# Substitutions in an antibody Fv against a plant cupin domain

The target was an (S)-ureidoglycine aminohydrolase cupin domain-containing protein from Mesangiospermae.

Target sequence: MASSTTESSSSSNLRIVVQKNPSESQLNELGIKSWPKWGCSPGKYQLKFDAQETCYLLRGKVKVYPKNSSDETVEFGAGDLVIIPKGLSCTWDVSVAVDKHYKFDSS

Starting Fv, numbered sequentially along each chain: VH: QVQLQQSGSELVRPGASVKLSCKASGYTSTGYYIHWVKQRPGQGLEWIGTISLNSGSPYYDEKFKNKATLTVDTSSSTAFMQLSSLTSEDSAVYFCTRGPHPYIVNETAIYWGQGTLVTVSA VL: QAVVTQESALTTSPGETVTLTCRSSTGAITESQIVNWVQEKPDHFFTGLIGDTTNRQPGVPARFSGSLIGHKAALTITGAQTEDESVYFCALLRAGRWVFGGGTKLTVL

The two are predicted to dock like this:
């Protein structure tokens, strides 16, 4: 247990984290049903994240192309809990319309 | 061309509620947000919150979450803001604006309504 | 709880270049933030000028440009005209919320 936090502080901290099929108890603990909703049709969108976003997709299929990170493309879709880091600039290539709950981390 | 037409001025008593409207025309409602902004005389601008014309999902600044209620009627492309428990601090001009999603950057156009004056008078 | 700060007033002359700035209390404004600039003319007539820090809105004259200078966002008017006399607000997007500056009153004499 007890690992160093320096490992997660590298210049590649702009990583998208995807958790597939989180438990219902985890979703209830997060309170996702009280979060605002967002959706979009299929298409390509350019996004900037000035704060960390946690979102849970009810519908969708997305391939993300980071612009200011060396990370490879990331895919996620319906049933995924996604954490998008503060400072990420990216393109979302949406192949199935997105419907998600989302919350920005104010810090 | 995009236009936002706001409802007329309101003169109301303290403790009452008022519902302001903002009708969008000249475009589809898909993917757009209506934002509400408060301007008191001689003061700057305060962002109240936003609502998706598509999903009807509102998002508020903490200062206003117990003062304002945002709703939409998608069929008429009309956004509404209800202000409750009015006090003199609520006397202001209220604007609706239309812009892209808060963090999607490849949508550019920002349009403002003409403003609605709300006067709270004893 | 960000506070966005602008010059309260600036004076310029027709033909001069003037730069208005926008600063955040929570840190530097960088390319990862979104800044909008709006103009208020008399009788509460608001017009969007700049979106996403640098993108001039449709119909806005080319003399208006947005940029980052140091740790601030900037609105530059190159060759100011008398009709540019207005109040200019910046708005900074912070975690899905817009925070407005106090506005800069620009006088063109």
């Amino acid at each position: 247990m007890a690992s160093s936090t320096t490992e997660s502080s590298s210049s590649s901290n702009l990583r998208i984290v995807v958790q597939k099929n989180p438990s219902e108890s985890q979703l209830n603990e997060l309170g996702i049903k009280s979060w605002p909703k967002w959706g979009c049709s299929p298409g390509k969108y350019q996004l900037k994240f000035d704060a960390q976003e946690t979102c849970y997709l009810l519908r969708g299929k997305v391939k993300v192309y980071p612009k200011n990170s060396s990370d490879e493309t990331v895919e996620f879709g319906a049933g995924d809990l996604v954490i998008i880091p503060k400072g990420l600039s990216c393109t979302w290539d949406v192949s199935v319309a997105v419907d998600k709950h989302y919350k920005f981390d104010s810090s | 061309q995009v236009q936002l037409q706001q409802s007329g001025s309101e003169l109301v008593r303290p403790g009452a509620s008022v519902k302001l409207s903002c009708k969008a025309s000249g475009y589809t409602s898909t993917g757009y947000y209506i934002h509400w902004v408060k301007q008191r005389p001689g003061q700057g601008l305060e962002w109240i919150g936003t609502i998706s014309l598509n999903s009807g999902s509102p998002y508020y600044d903490e200062k206003f979450k117990n003062k304002a209620t945002l709703t939409v009627d998608t069929s008429s492309s009309t956004a509404f803001m209800q202000l409750s428990s009015l006090t003199s601090e609520d006397s202001a001009v209220y604007f609706c604006t239309r812009g892209p999603h808060p963090y999607i950057v490849n949508e550019t156009a920002i349009y403002w309504g003409q403003g609605t004056l709300v006067t709270v008078s004893a | 709880q960000a506070v966005v700060t602008q010059e309260s007033a600036l004076t310029t002359s027709p033909g001069e270049t003037v730069t208005l700035t926008c600063r955040s209390s929570t840190g530097a404004i960088t390319e990862s933030q979104i800044v909008n600039w709006v103009q208020e003319k008399p009788d509460h007539f608001f017009t969007g000028l700049i979106g996403d820090t640098t993108n001039r809105q449709p119909g806005v004259p080319a003399r208006f440009s947005g940029s980052l200078i140091g740790h601030k966002a900037a609105l530059t008017i190159t060759g100011a005209q008398t009709e540019d006399e207005s109040v200019y607000f910046c708005a900074l997007l912070r975690a899905g919320r817009w925070v407005f500056g106090g506005g800069t009153k620009l006088t063109v004499l």

Every structure and binding outcome here was computed, and none was measured.

## Step 1: VH p.His101Val, p.Tyr103Asp and p.Ile104Leu

These CDR-H3 substitutions scored far below the starting design, and no reliable complex was predicted. VH His101 had hydrogen-bonded to target Trp38, while VH Tyr103 and Ile104 had covered a largely hydrophobic patch around target Leu47. Aspartate probably suited that patch poorly, especially near the target's acidic Glu53.

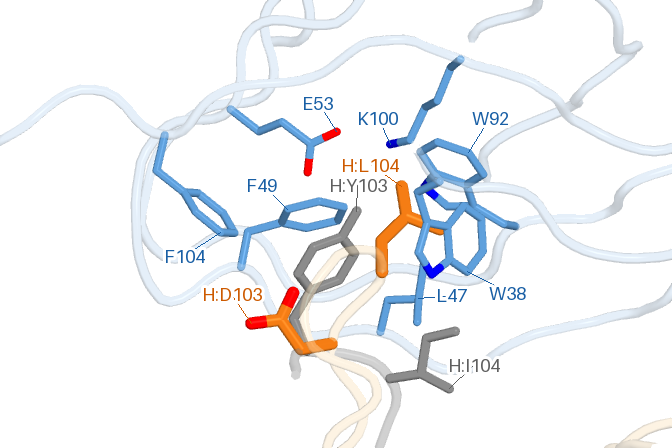
VH p.Tyr103Asp and p.Ile104Leu near target Trp38, Leu47 and Glu53, with old side chains gray, new ones orange and target residues blue. These views use one predicted model apiece and draw its polar contacts as dashes; the description keeps to bonds found in a majority of the models.

## Step 2: VH p.Asn54Phe, p.Ser55Asn and p.Asn106Gln

Computed binding went up, and all three substitutions were kept. In CDR-H3, the longer VH Gln106 preserved packing on target Tyr45 and Gln46 and added hydrogen bonds to the backbone of target Lys44 and Gln46. In CDR-H2, VH Phe54 found no stable partner and VH Asn55 only grazed target Gly39. VH Tyr103 lost some contacts, leaving the gain's source uncertain.

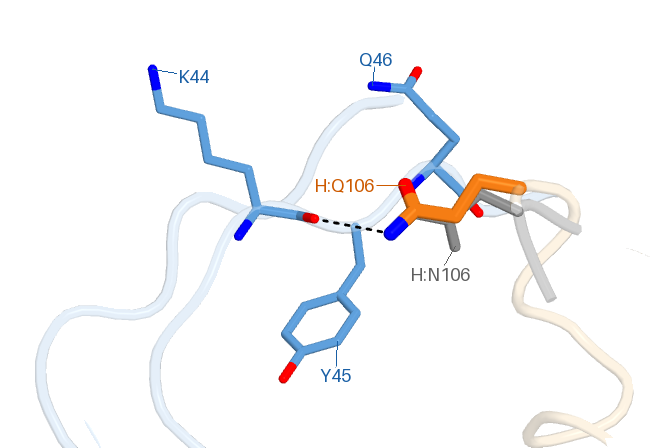
VH p.Asn106Gln beside target Lys44, Tyr45 and Gln46.

## Step 3: VH p.Ser29Phe and p.Pro102Leu

This pair scored above the best design so far and was carried forward. Unlike the proline, VH Leu102 in CDR-H3 packed against target Trp38 and Tyr102, a natural fit for a hydrophobic side chain. Neighboring VH Tyr103 gained contact with target Trp38 and recovered contacts with Leu47 and Glu53. VH position 29, in CDR-H1, made no lasting contact either way.

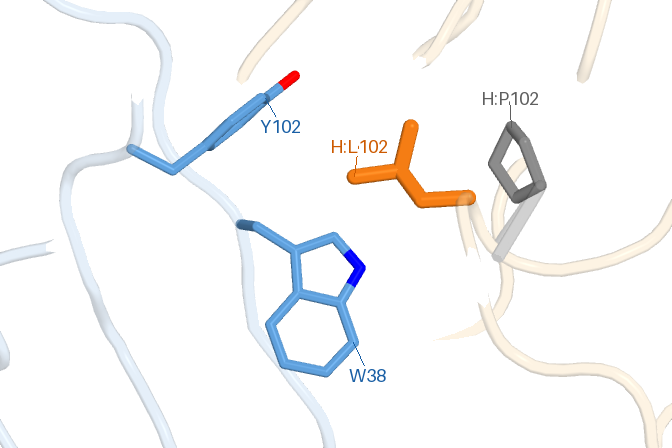
VH p.Pro102Leu with target Trp38 and Tyr102.

## Step 4: VH p.Leu102Ile, VH p.Ile104Phe and VL p.Asp52Ser

Computed binding went down sharply, and the set was dropped. Both CDR-H3 replacements kept their hydrophobic partners, but serine in CDR-L2 removed the salt bridge from VL Asp52 to target Lys48. That lost charge pair was the clearest suspect, though the new CDR-H3 shapes may also have fitted less well.

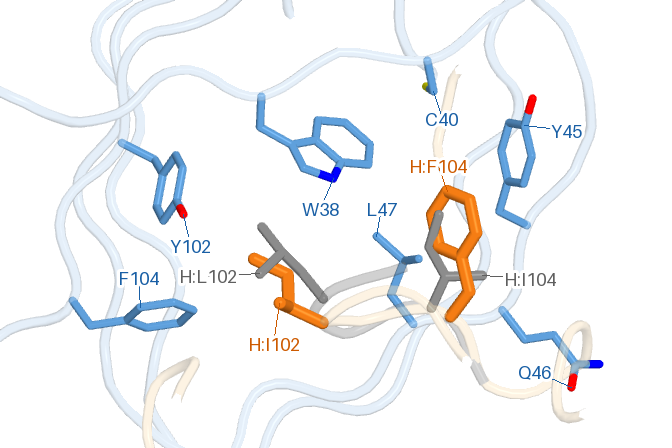
VH p.Ile104Phe and p.Leu102Ile among target Trp38, Tyr45, Leu47 and Tyr102.

## Step 5: VH p.Tyr59Arg, VH p.Tyr103Thr and VL p.Leu93Phe

The combination was predicted to be harmful and was discarded. VH Thr103 kept its backbone hydrogen bond to target Lys48, but lacked tyrosine's reach to target Trp38, Glu53 and Lys100. In CDR-H2, VH Arg59 only brushed target Pro36, where tyrosine had packed. VL position 93, in CDR-L3, stayed marginal.

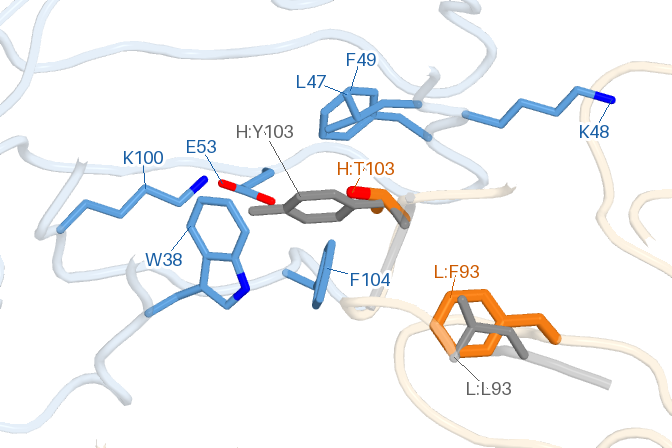
VH p.Tyr103Thr and VL p.Leu93Phe, with target Leu47, Phe49, Glu53 and Lys100.

## Step 6: VL p.Asp52Trp and p.Leu93His

This variant scored far below the best design so far and yielded no trustworthy binding mode. Tryptophan put a bulky, neutral ring where aspartate had paired with target Lys48. Since VL Leu93 had hardly reached target Asp50, the CDR-L2 substitution seemed the likelier cause.

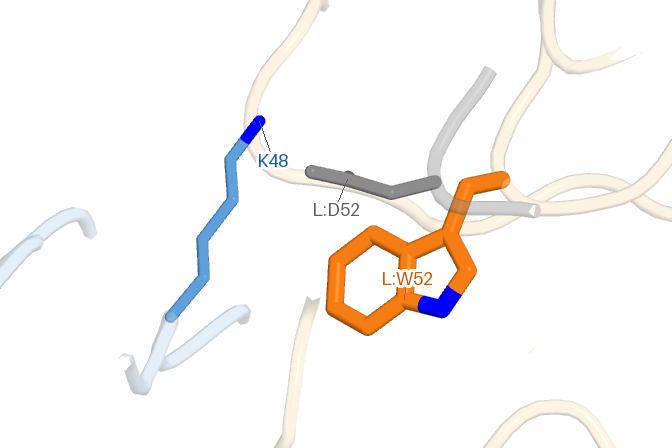
VL p.Asp52Trp beside target Lys48.

## Step 7: VH p.Tyr103Ile

On its own, this substitution was predicted to be harmful, so tyrosine stayed. Isoleucine still packed on target Leu47, Phe49 and Phe104, but lost Trp38 and the hydrogen bonds to Glu53 and Lys100. VH Tyr33 and Leu102 also lost packing. Hydrophobicity alone was apparently insufficient: tyrosine offered both a broad ring and a polar tip.

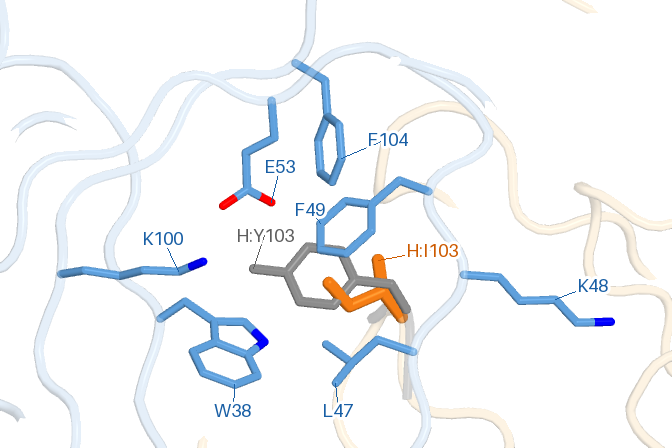
VH p.Tyr103Ile among target Trp38, Leu47, Phe49, Glu53 and Lys100.

## Step 8: VL p.Gln33Asn

Shortening this CDR-L1 side chain was predicted to be helpful, and the substitution was retained. Both amides merely skimmed target Lys48 and Asp50, while VH Ser57 and His101 lost some packing. The contacts did not explain the improvement.

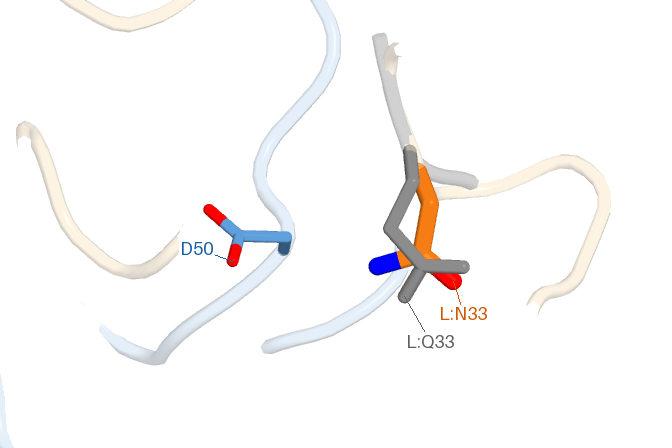
VL p.Gln33Asn near target Asp50.

## Step 9: VH p.Tyr33His, VH p.Phe54Leu and VL p.Leu93Tyr

Computed binding went down steeply, with no dependable complex, and the set was rejected. VH Tyr33 in CDR-H1 had packed on target Trp38, and VH Phe54 had by now settled against target Gly39 and Cys40. Shrinking both may have loosened that region, although an effect of the larger VL Tyr93 could not be excluded.

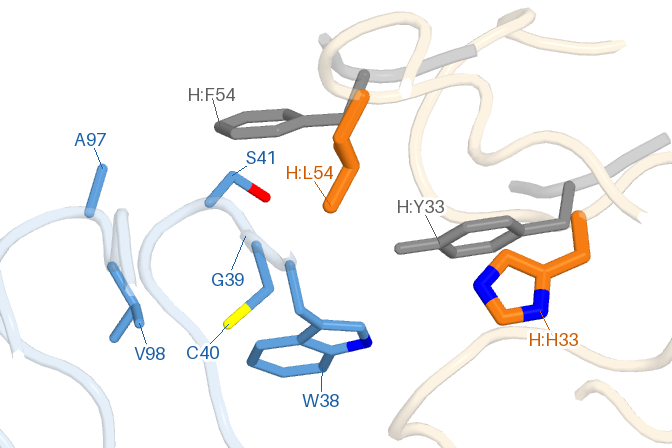
VH p.Phe54Leu and p.Tyr33His, laid onto the earlier design's pose, near target Trp38, Gly39 and Cys40.

## Step 10: VH p.Tyr33Met, p.Ser57Asp and p.Tyr103Pro

These three scored below the best design so far and were left behind. VH Pro103 kept some packing but, like threonine and isoleucine, missed target Trp38, Glu53 and Lys100. VH Met33 scarcely met target Trp38. In CDR-H2, VH Asp57 packed on target Lys37 without forming a salt bridge, and lost serine's hydrogen bond to its backbone.

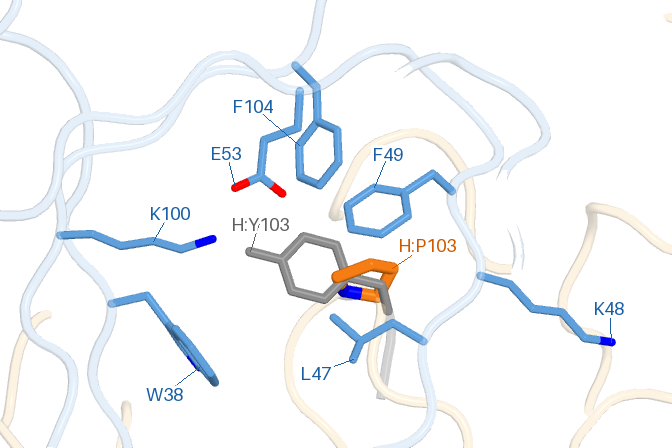
VH p.Tyr103Pro with target Leu47, Lys48, Phe49, Glu53 and Lys100.

## Step 11: VL p.Asp52Tyr and p.Leu93Phe

The pair was predicted to be very harmful and was dropped, with no credible placement on the target. Tyrosine could not supply the negative charge that had met target Lys48, while VL Leu93 had been peripheral. Serine, tryptophan and tyrosine at VL position 52 had all accompanied large losses, implicating the salt bridge, though none was tested alone.

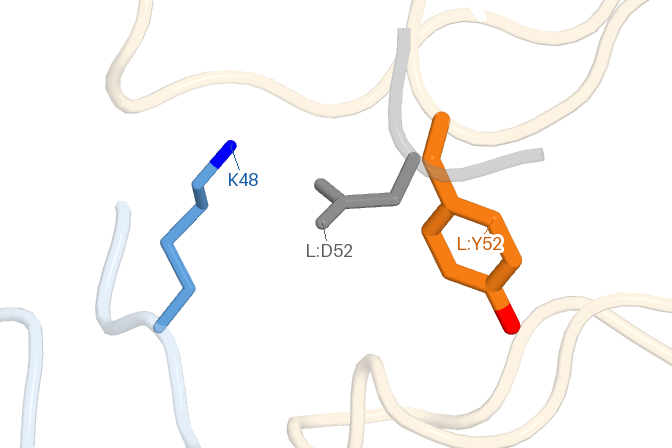
VL p.Asp52Tyr next to target Lys48.

## Step 12: VH p.Phe54Ser and p.Val105Ala

With these smaller side chains, computed binding went down, and neither was kept. VH Ser54 gave up the packing on target Gly39 and Cys40. In CDR-H3, VH Ala105 retained the backbone hydrogen bond to target Gln46 but lost valine's packing on Gln46 and Lys48. Less buried surface probably explained the decline.

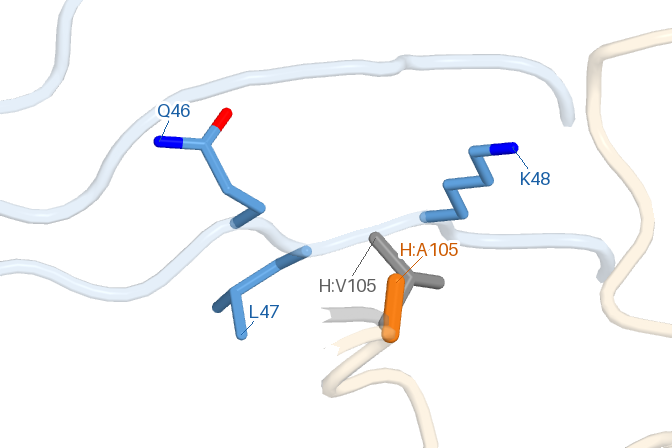
VH p.Val105Ala beside target Gln46, Leu47 and Lys48.

## Step 13: VH p.Tyr33Glu, p.Ser52Asn and p.Gly99Ala

This trio scored above the best design so far and replaced it. VH Glu33 exchanged packing on target Trp38 for a hydrogen bond, a role suited to a carboxylate facing an indole NH. In CDR-H2, VH Asn52 bonded to the backbone of target Gly39, where serine had lacked a partner, and VH Asn55 gained a bond to target Asp99. VH position 99, in CDR-H3, remained without stable contacts. The new polar network plausibly drove the gain.

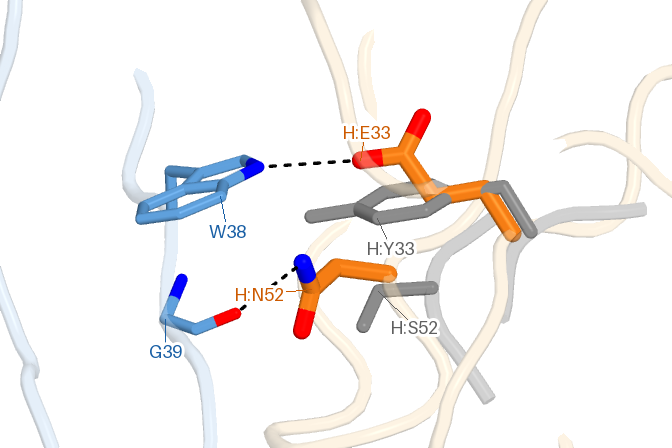
VH p.Tyr33Glu and p.Ser52Asn with target Trp38 and Gly39.

## Step 14: VH p.Ser57Gln, VL p.Ser32Asp and VL p.Ala95Met

Together these were predicted to be harmful and were set aside. VL Met95 in CDR-L3 extended its packing from target Phe104 to Ala51 and Ser106, VL Asp32 in CDR-L1 settled on target Gly87, and VH Gln57 stayed on target Lys37. However, VH Asn55 lost its bond to target Asp99, and the added acid, where serine had grazed target Asp50, may have been repelled.

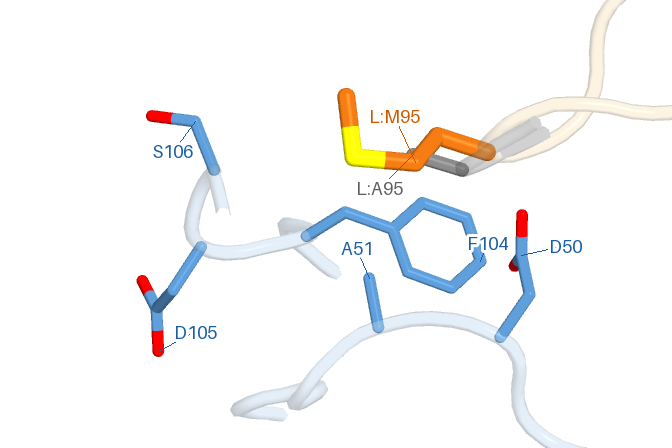
VL p.Ala95Met near target Asp50, Ala51, Phe104 and Ser106.

## Step 15: VH p.Asn55Tyr and p.Leu102Tyr

The two tyrosines scored below the best design so far and were not adopted. VH Tyr55 traded its hydrogen bond to target Asp99 for packing and a bond to the backbone of target Val98. VH Tyr102 bonded to target Glu53 but left Trp38. Meanwhile VH Glu33 and Asn52 lost their hydrogen bonds, suggesting that the larger rings disturbed the polar network.

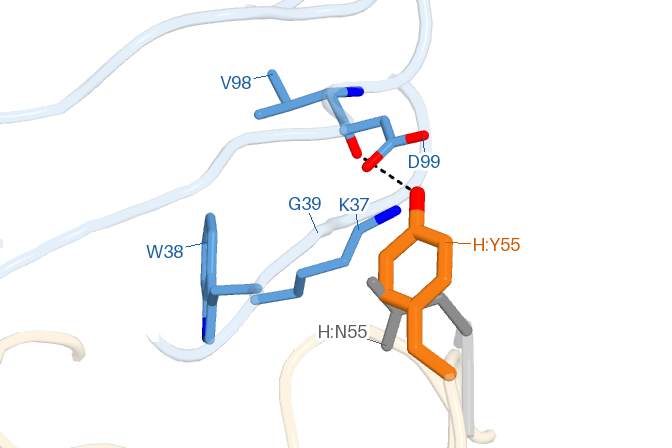
VH p.Asn55Tyr among target Trp38, Gly39, Val98 and Asp99.

## Step 16: VH p.Gln106Ser

This substitution was predicted to be harmless, but without a gain, glutamine stayed. Serine kept the packing on target Tyr45 and Gln46 and the bond to the Gln46 backbone. It lost the bond to target Lys44, which therefore appeared dispensable.

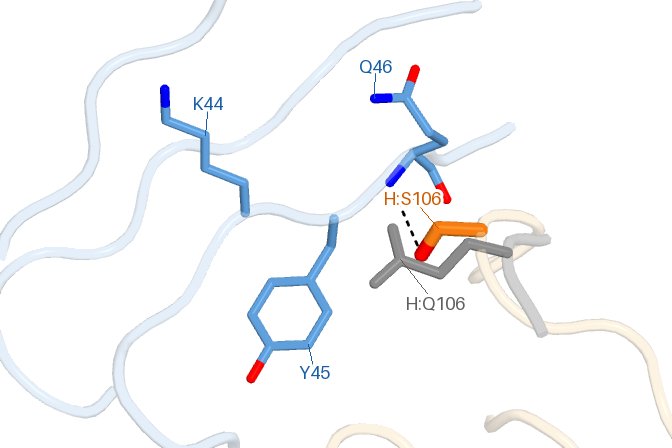
VH p.Gln106Ser beside target Lys44, Tyr45 and Gln46.

## Step 17: VH p.Glu33Asp, p.Phe54Met and p.Ser57Thr

Computed binding went down, so the set was discarded. VH Asp33, one carbon shorter than glutamate, no longer hydrogen-bonded to target Trp38. VH Met54 held target Gly39 and Cys40 but lost Ser41 and Ala97, which phenylalanine had also come to cover. VH Thr57 still packed on target Lys37, making the first two substitutions the likelier causes.

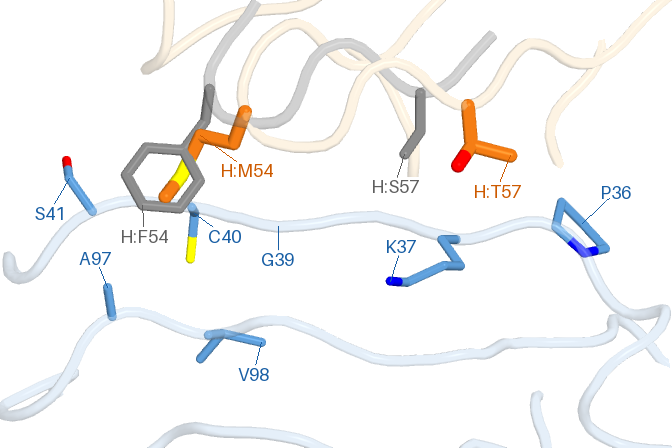
VH p.Phe54Met and p.Ser57Thr with target Lys37, Gly39, Cys40, Ser41 and Ala97.

## Step 18: VH p.Phe54Tyr, VH p.Gln106Asn and VL p.Arg94Tyr

This combination scored below the best design so far and was not kept. VH Tyr54 matched phenylalanine's packing, and VH Asn106 lost only the apparently dispensable bond to target Lys44. In CDR-L3, VL Tyr94 removed a positive charge that had lain loosely near target Asp50. That, or the loss of the bond from VH Asn55 to target Asp99, may have mattered.

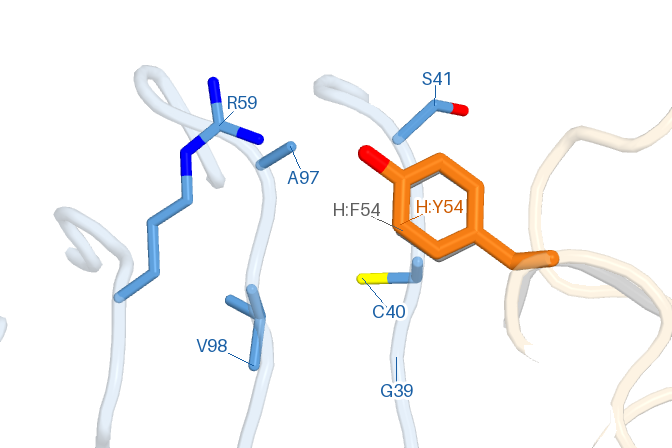
VH p.Phe54Tyr near target Gly39, Cys40, Ser41 and Ala97.

## The best design and what the target favors

The best design came from step 13 and scored far above the start, with a confidently predicted interface. It carried VH p.Ser29Phe, p.Tyr33Glu, p.Ser52Asn, p.Asn54Phe, p.Ser55Asn, p.Gly99Ala, p.Pro102Leu and p.Asn106Gln, plus VL p.Gln33Asn.

Final sequence: VH: QVQLQQSGSELVRPGASVKLSCKASGYTFTGYEIHWVKQRPGQGLEWIGTINLFNGSPYYDEKFKNKATLTVDTSSSTAFMQLSSLTSEDSAVYFCTRAPHLYIVQETAIYWGQGTLVTVSA VL: QAVVTQESALTTSPGETVTLTCRSSTGAITESNIVNWVQEKPDHFFTGLIGDTTNRQPGVPARFSGSLIGHKAALTITGAQTEDESVYFCALLRAGRWVFGGGTKLTVL

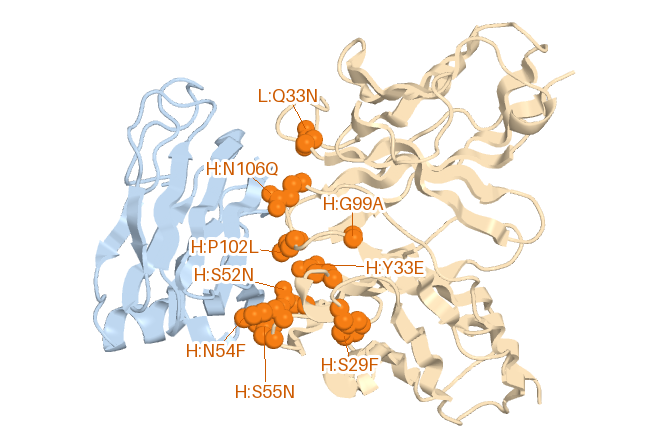
The whole final complex, with the target pale blue, the binder pale orange and side chains that differ from the start as orange spheres.

The predictions favored a CDR-H3 that paired its backbone with the target strand at Gln46 and Lys48 while covering the hydrophobic surface around Trp38, Leu47 and Phe104. VH Tyr103 was central, packing with its ring and bonding to target Glu53 and Lys100. Aliphatic VH Leu102, Ile104 and Val105 flanked it, while VH position 106 accepted either glutamine or serine.

Around this core, mostly on evidence from combined substitutions, the predictions favored an acid at VL position 52 for target Lys48, phenylalanine at VH position 54 over target Gly39 and Cys40, and polar groups of the right length: VH Glu33, Asn52 and Asn55 for target Trp38, Gly39 and Asp99. They argued against neutralizing VL Asp52, shrinking VH Tyr103 or Phe54, and adding bulk that gained contacts at the expense of existing hydrogen bonds.